# Binder design against a UspA domain-containing protein

The target is a UspA domain-containing protein from Desulfovibrionaceae.

Target sequence: MRHVLLATTGSDDCRRAEEFAVSYCAREAMPLRIIHAVDSSLEHYGQVDTLATEGDRHRFIGHARHQESHDATERLQRVMAHARALNVDYELYIEWDAPLYCIVKQARRDGSELLVIGGKRKRFNPFSLSRSLMRKAPCAVKQIHE

Starting minibinder sequence: MGRITISNPKGVAVVVDPDFKILKIENLDKPLEDLTEEEVEEALADASSFLLALAEQTGSPEERYRLFKRYAREFKREFFERRARRRR

Here is the predicted structure of the unmutated complex.
Amino acid sequence: MRHVLLATTGSDDCRRAEEFAVSYCAREAMPLRIIHAVDSSLEHYGQVDTLATEGDRHRFIGHARHQESHDATERLQRVMAHARALNVDYELYIEWDAPLYCIVKQARRDGSELLVIGGKRKRFNPFSLSRSLMRKAPCAVKQIHE
Amino acid sequence: MGRITISNPKGVAVVVDPDFKILKIENLDKPLEDLTEEEVEEALADASSFLLALAEQTGSPEERYRLFKRYAREFKREFFERRARRRR
Repeated sequence: MRHVLLATTGSDDCRRAEEFAVSYCAREAMPLRIIHAVDSSLEHYGQVDTLATEGDRHRFIGHARHQESHDATERLQRVMAHARALNVDYELYIEWDAPLYCIVKQARRDGSELLVIGGKRKRFNPFSLSRSLMRKAPCAVKQIHE
Repeated sequence: MGRITISNPKGVAVVVDPDFKILKIENLDKPLEDLTEEEVEEALADASSFLLALAEQTGSPEERYRLFKRYAREFKREFFERRARRRR
């Protein structure tokens, strides 16, 4: 089934991209898939070496995952509420992996028609997530700047 | 209508409907039947964390979360009973 994939953090940098994707799906009668990649990489946990035991590290990582899940859900309420208000059929995907990998994998796996991404304009950076997605995504990419 | 899929770092996904009823648990890399009890527990715990946060936004957070925990226990029990029967 044809669908739009929206990659969002739920932050204000993604607000217009979220609005575009939901409105587009409503107008085109297309389902929306929302993906949020929770980057809980080892860099985030690299400061756990102050913990005394492996059991302590396991508990700390578990609490960090729970907090990140809570924060992500809070941020994503806006786009979900908008989709519900416009009767857009949506699915939400929360993935624990690097954003570039998760988003490209999802778009490829399900044959997404369009990938919508957000972000503010920044200085040229060939390694930015948005530029990497434009190079690697298996479908058209629409970036909506704030 | 609005399904929620929550994947953990090991690629196990819990799929729920908007009322937090578990519709399925799936893995891209292997059949559900080959998941260990620990893998299923971890996936349900990760989903619980997200769904608790979502329930806090919806007006009956403790009741919806309690229902999810019940659905998770029932799913686990049925899953392992089916696996035990299949492997006899």

All structures and binding effects here are computed estimates that only experiments could confirm.

## The binder's first strand and first helix

With G2K and A53K, the binder is predicted to bind less tightly than the starting design, which remains the baseline. The substitutions add positive charge to its first strand and first helix. Neither design has a reliable pose, so contacts cannot explain the drop.

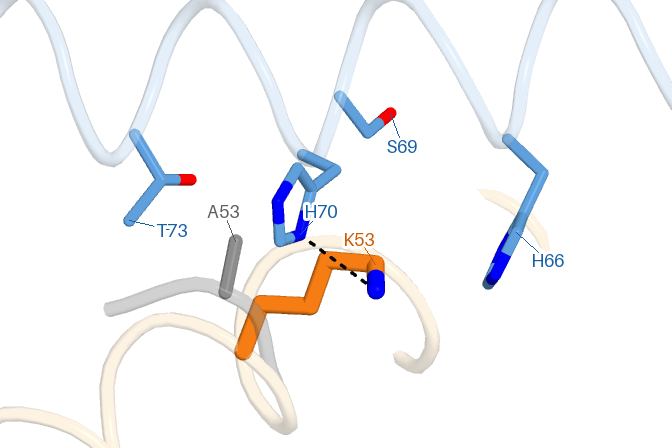
A53K near target His66, Ser69, His70 and Thr73, with the old side chain gray, the new one orange and target residues blue. In every panel, a dashed line is a polar contact in that particular model; a bond that most other predictions lack is treated as absent in the text.

The T5G and S49E candidate performs about on par with the baseline in the prediction. Removing a strand side chain and adding an acid to the helix leaves the placement unresolved, and neither substitution is kept.

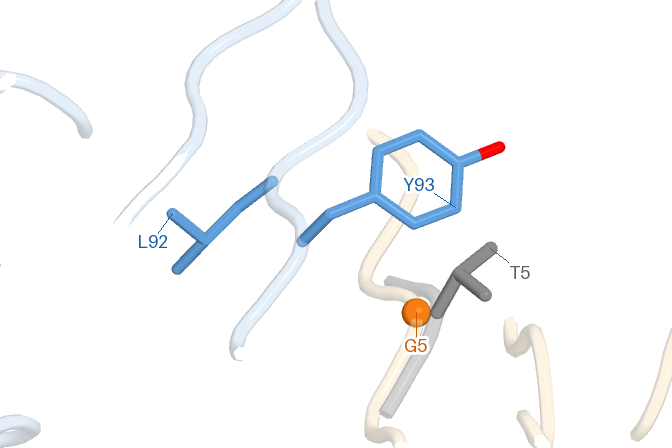
T5G near target Leu92 and Tyr93.

With S7A and N8E, predicted affinity sinks below the baseline. The strand loses a hydroxyl and gains a negative charge, but there is still no dependable pose to interpret.

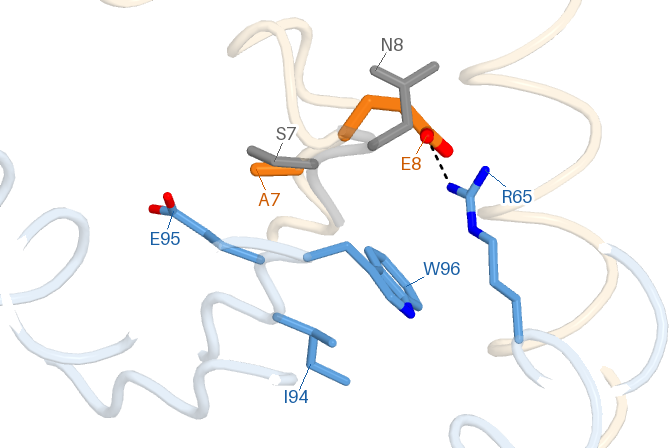
S7A and N8E near target Arg65, Ile94, Glu95 and Trp96.

The sequence containing M1W and S7F is modelled to bind with roughly unchanged tightness. Aromatic rings at the binder's N-terminus and in its strand do not settle the pose, and the baseline stands.

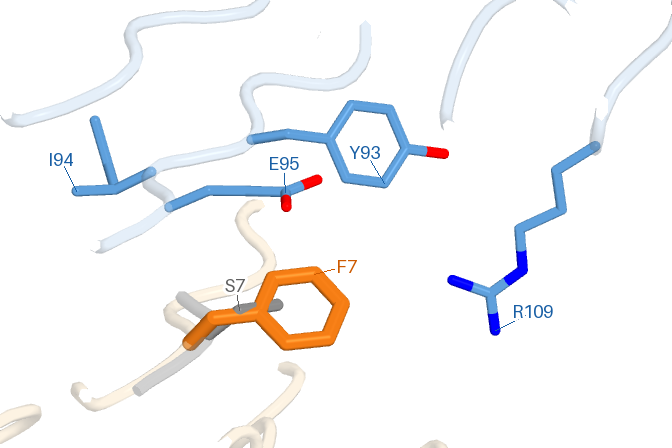
S7F near target Tyr93, Ile94, Glu95 and Arg109.

The next candidate carries T5Y, P9L and L54R, and is expected to be neither stronger nor weaker. It does take a defined pose. Binder Tyr5 lies against target Glu91 and Tyr93 and forms backbone hydrogen bonds with Leu92 and Ile94, pairing strand with strand. The binder's Leu9 meets target Arg65, and its Arg54 meets target His70 and Thr73. The contacts do not show why this brings no gain, and the candidate is set aside.

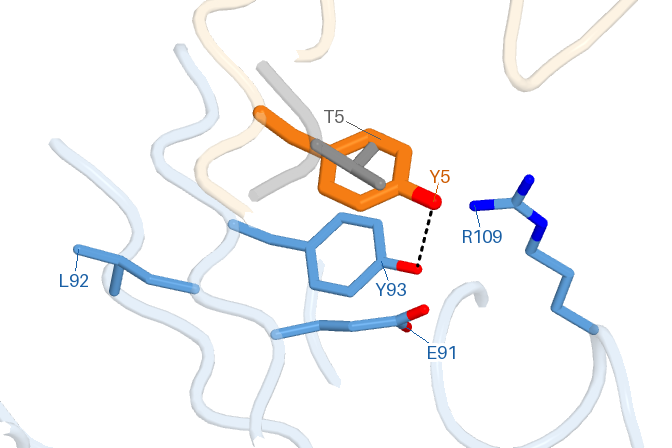
T5Y beside target Glu91, Leu92, Tyr93 and Arg109.

For T5I with L54F, predicted binding improves greatly. Where the baseline has no settled pose, binder Ile5 pairs with the backbone of target Leu92 and Ile94 and rests on Glu91 and Tyr93. Binder Phe54 covers Thr73, Gln77 and Met80 on a target helix. Isoleucine favors strands and phenylalanine offers a broad nonpolar face, so either could help. Both enter the baseline.

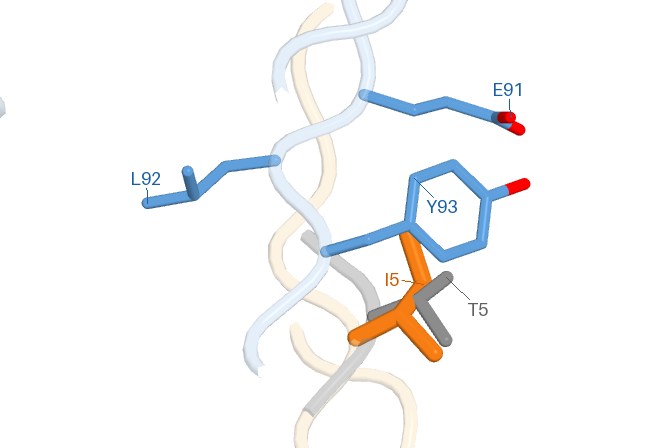
T5I beside target Glu91, Leu92 and Tyr93.

## The strand pairing and the surface around target Trp96

With P9V and L52M, the binder appears in the model to bind less tightly. Its Val9 touches target Trp96 as proline does, and its Met52 reaches target His66, where leucine has no lasting contact. Binder Arg3 gains target Glu91, but the binder's Ile4 loses target Leu92, and its Ile6 and Ser7 each lose a contact with target Ile94. Proline's rigidity may help position the preceding strand, though the substitutions are not separated. Both are dropped.

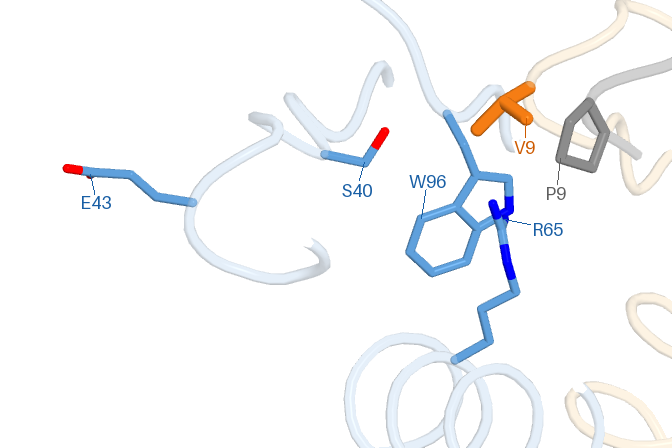
P9V near target Ser40, Glu43, Arg65 and Trp96.

The S7T and F50E candidate performs worse than the baseline in the prediction. Binder Thr7 keeps the backbone pairing with target Ile94, but trades serine's other hydrogen bonds to Ile94, Glu95 and Trp96 for packing on Glu95. In the binder's helix, Phe50 sits on target Ile94, whereas Glu50 hydrogen-bonds to target Ser69 and touches Trp96 in a shifted pose. Putting a charge in place of a nonpolar contact is a plausible cost.

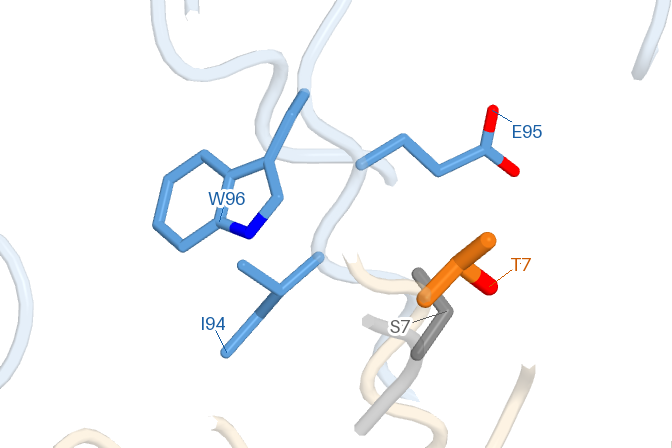
S7T beside target Ile94, Glu95 and Trp96.

With G2A and I5V, computed affinity falls below the baseline. Binder Ala2 rests on target Tyr90, which glycine only grazes. The shorter Val5 keeps its backbone bonds and target Tyr93 but loses Glu91. As the pose moves, the binder's Met1 loses target Asn87 and Tyr90, and its Ile4 loses target Leu92. New contacts, including a salt bridge from binder Asp29 to target Lys105, apparently do not compensate.

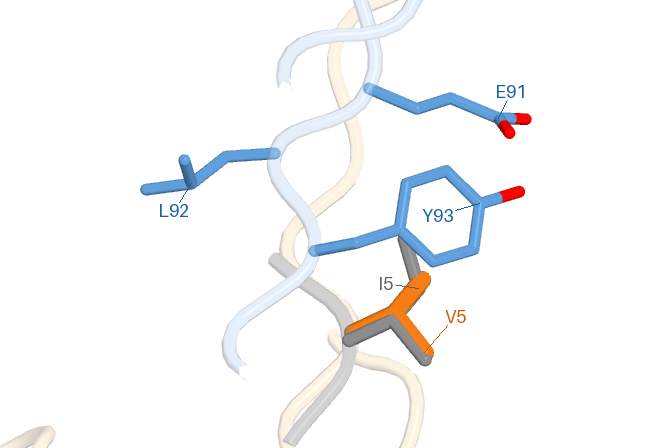
I5V beside target Glu91, Leu92 and Tyr93.

The sequence containing M1A and S7T is predicted to bind about as tightly as the baseline and is not adopted. Binder Ala1 loses target Asn87 but keeps its backbone bond to Tyr90. Of serine's bonds, binder Thr7 retains only the backbone pairing with target Ile94, while the binder's Ile6 and Ala53 gain target Trp96 and Thr73, respectively. Since S7T is tolerated here, F50E is the likelier cause of the earlier loss.

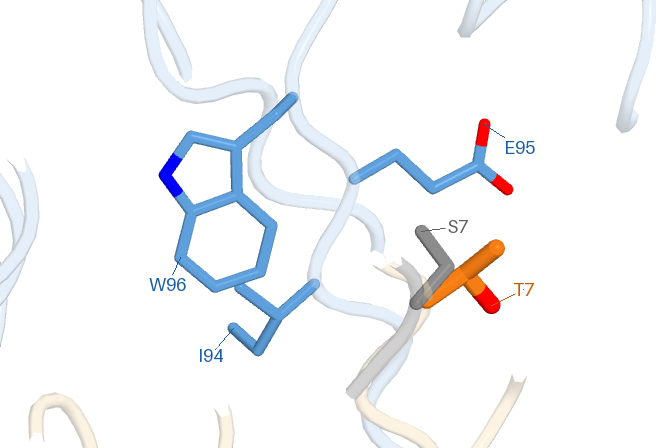
S7T beside target Ile94, Glu95 and Trp96.

## The binder's helix and neighboring strand

Built on the same baseline, the I4F and A53R candidate is by far the weaker predicted binder. No reliable pose remains. In the baseline, binder Ile4 nestles against target Met80 and Leu92, and binder Ala53 just brushes target Ser69, His70 and Thr73. Both replacements are larger and may crowd the interface.

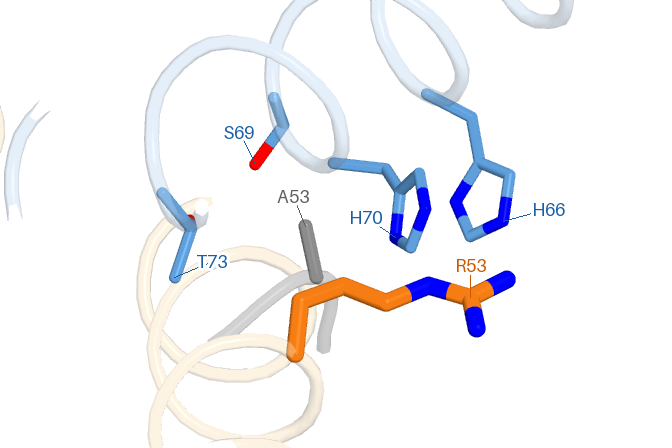
A53R near target His66, Ser69, His70 and Thr73.

For S7I with D46Y, predicted binding improves. Binder Ile7 keeps the backbone pairing with target Ile94 and packs against Glu95, giving up serine's additional hydrogen bonds. Binder Tyr46 reaches target Trp96, whereas aspartate has no steady partner. The pose adjusts: the binder's Ile6 also meets Trp96, its Asp29 bridges to target Lys105, and its Met1 leaves target Asn87. Added nonpolar cover for the tryptophan may explain the gain. Both substitutions are carried forward.

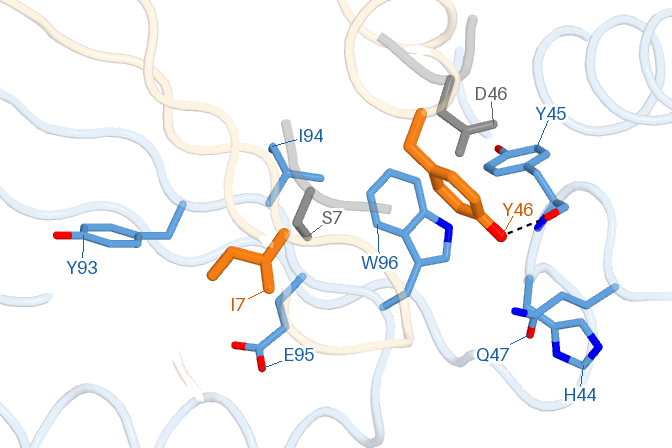
S7I and D46Y near target His44, Tyr45, Gln47, Tyr93, Ile94, Glu95 and Trp96.

With I5T, L52V and F54L, the binder appears to bind more tightly in the model, and all three join the baseline. Binder Thr5 retains its backbone pairing and target Tyr93 but loses Glu91. Binder Leu54 keeps target Thr73 and Met80 without phenylalanine's reach to Leu76 and Gln77, and position 52 still has no stable contact. In the shifted pose, binder Gly2 takes over backbone bonding to target Tyr90 from Met1 and Arg3. The contacts do not explain the gain, but they suggest that position 54 need not be aromatic.

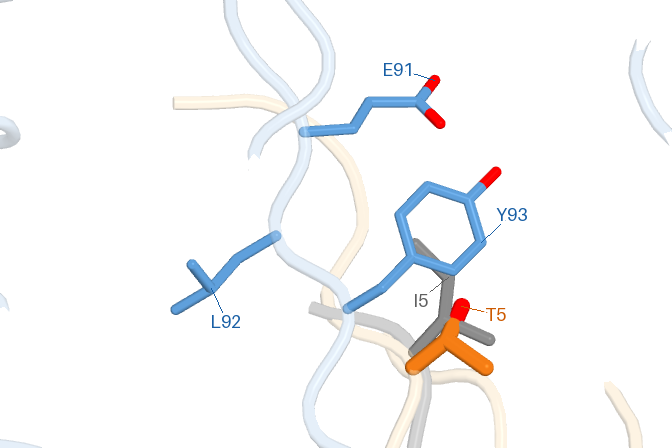
I5T beside target Glu91, Leu92 and Tyr93.

## The target's strand edge and the binder's loops

The T5I and P9I candidate performs far worse than the baseline in the prediction. Binder Ile5 loses threonine's backbone pairing and only skims target Leu92, while binder Ile9 exchanges proline's packing on target Trp96 for glancing contact with it and Arg65. Binder Ile6 now pairs with target Leu92 and touches Tyr93, suggesting that the strand has slipped out of register. Ile5 pairs normally in earlier candidates, so P9I is the likelier cause, although Leu9 permits the pairing in another background.

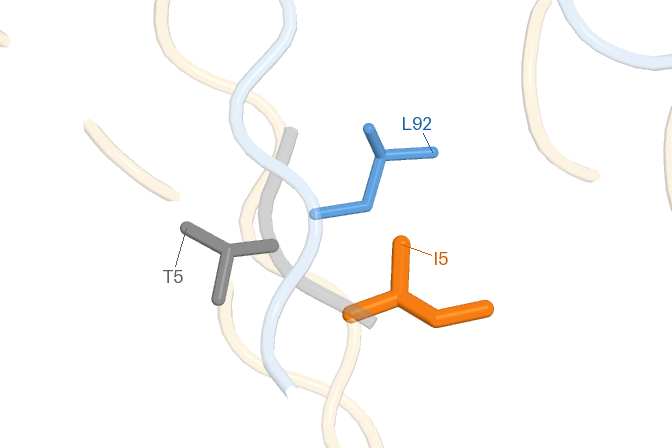
T5I near target Leu92, with the old binder laid onto the new pose.

With I4Y and A53V, predicted affinity sinks far below the baseline, and the pose becomes unreliable. In the baseline, binder Ile4 contacts target Leu92, and binder Ala53 fits against target Ser69 and Thr73. Enlarging both again suggests a lack of room, without showing which position matters more.

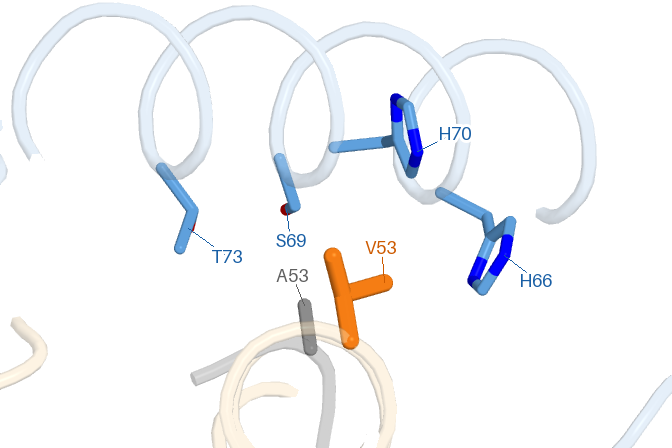
A53V near target His66, Ser69, His70 and Thr73.

The sequence containing T5I and P18E is modelled to bind more tightly, and both substitutions are kept. Binder Ile5 preserves the backbone pairing and adds target Glu91 to its contact with Tyr93. In a binder loop, Pro18 has no steady partner, but Glu18 packs against target Arg84 and Tyr90, forming a salt bridge with the first and a hydrogen bond with the second. The pose shifts, and the binder's Met1 and Arg3 regain their backbone bonds to target Tyr90. The complementary charge plausibly helps, though its share is not isolated.

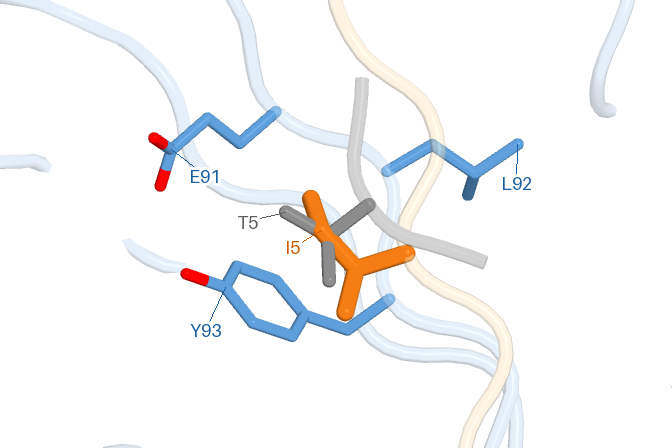
T5I beside target Glu91, Leu92 and Tyr93.

## The complete interface

The best design overall is this T5I and P18E candidate, which also differs from the start by S7I, D46Y and L52V. It has a confidently modelled interface and far stronger predicted binding than the starting design.

Final sequence: MGRIIIINPKGVAVVVDEDFKILKIENLDKPLEDLTEEEVEEALAYASSFLVALAEQTGSPEERYRLFKRYAREFKREFFERRARRRR

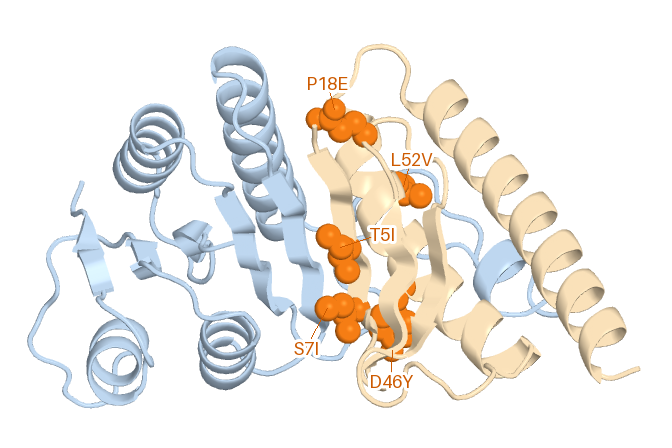
The whole final complex, with the target pale blue, the binder pale orange and side chains that differ from the start as orange spheres.

The predictions favor a binder strand whose Met1, Arg3, Ile5 and Ile7 pair with the target backbone from Tyr90 to Trp96. Isoleucine or threonine can serve at binder position 5, and isoleucine suits position 7. Nonpolar side chains fill the adjoining surface: binder Ile4 on target Met80 and Leu92, Phe50 on target Tyr45, Leu76, Leu92 and Ile94, and leucine or phenylalanine at 54 on target Met80. The binder's Ile6, Pro9 and Tyr46 surround target Trp96, and an acid at binder position 18 complements target Arg84.

The predictions disfavor aromatic rings at binder position 4, residues larger than alanine at 53, a charge at 50, and valine or isoleucine in place of Pro9. Each was tried only alongside another substitution, so these cautions remain inferences.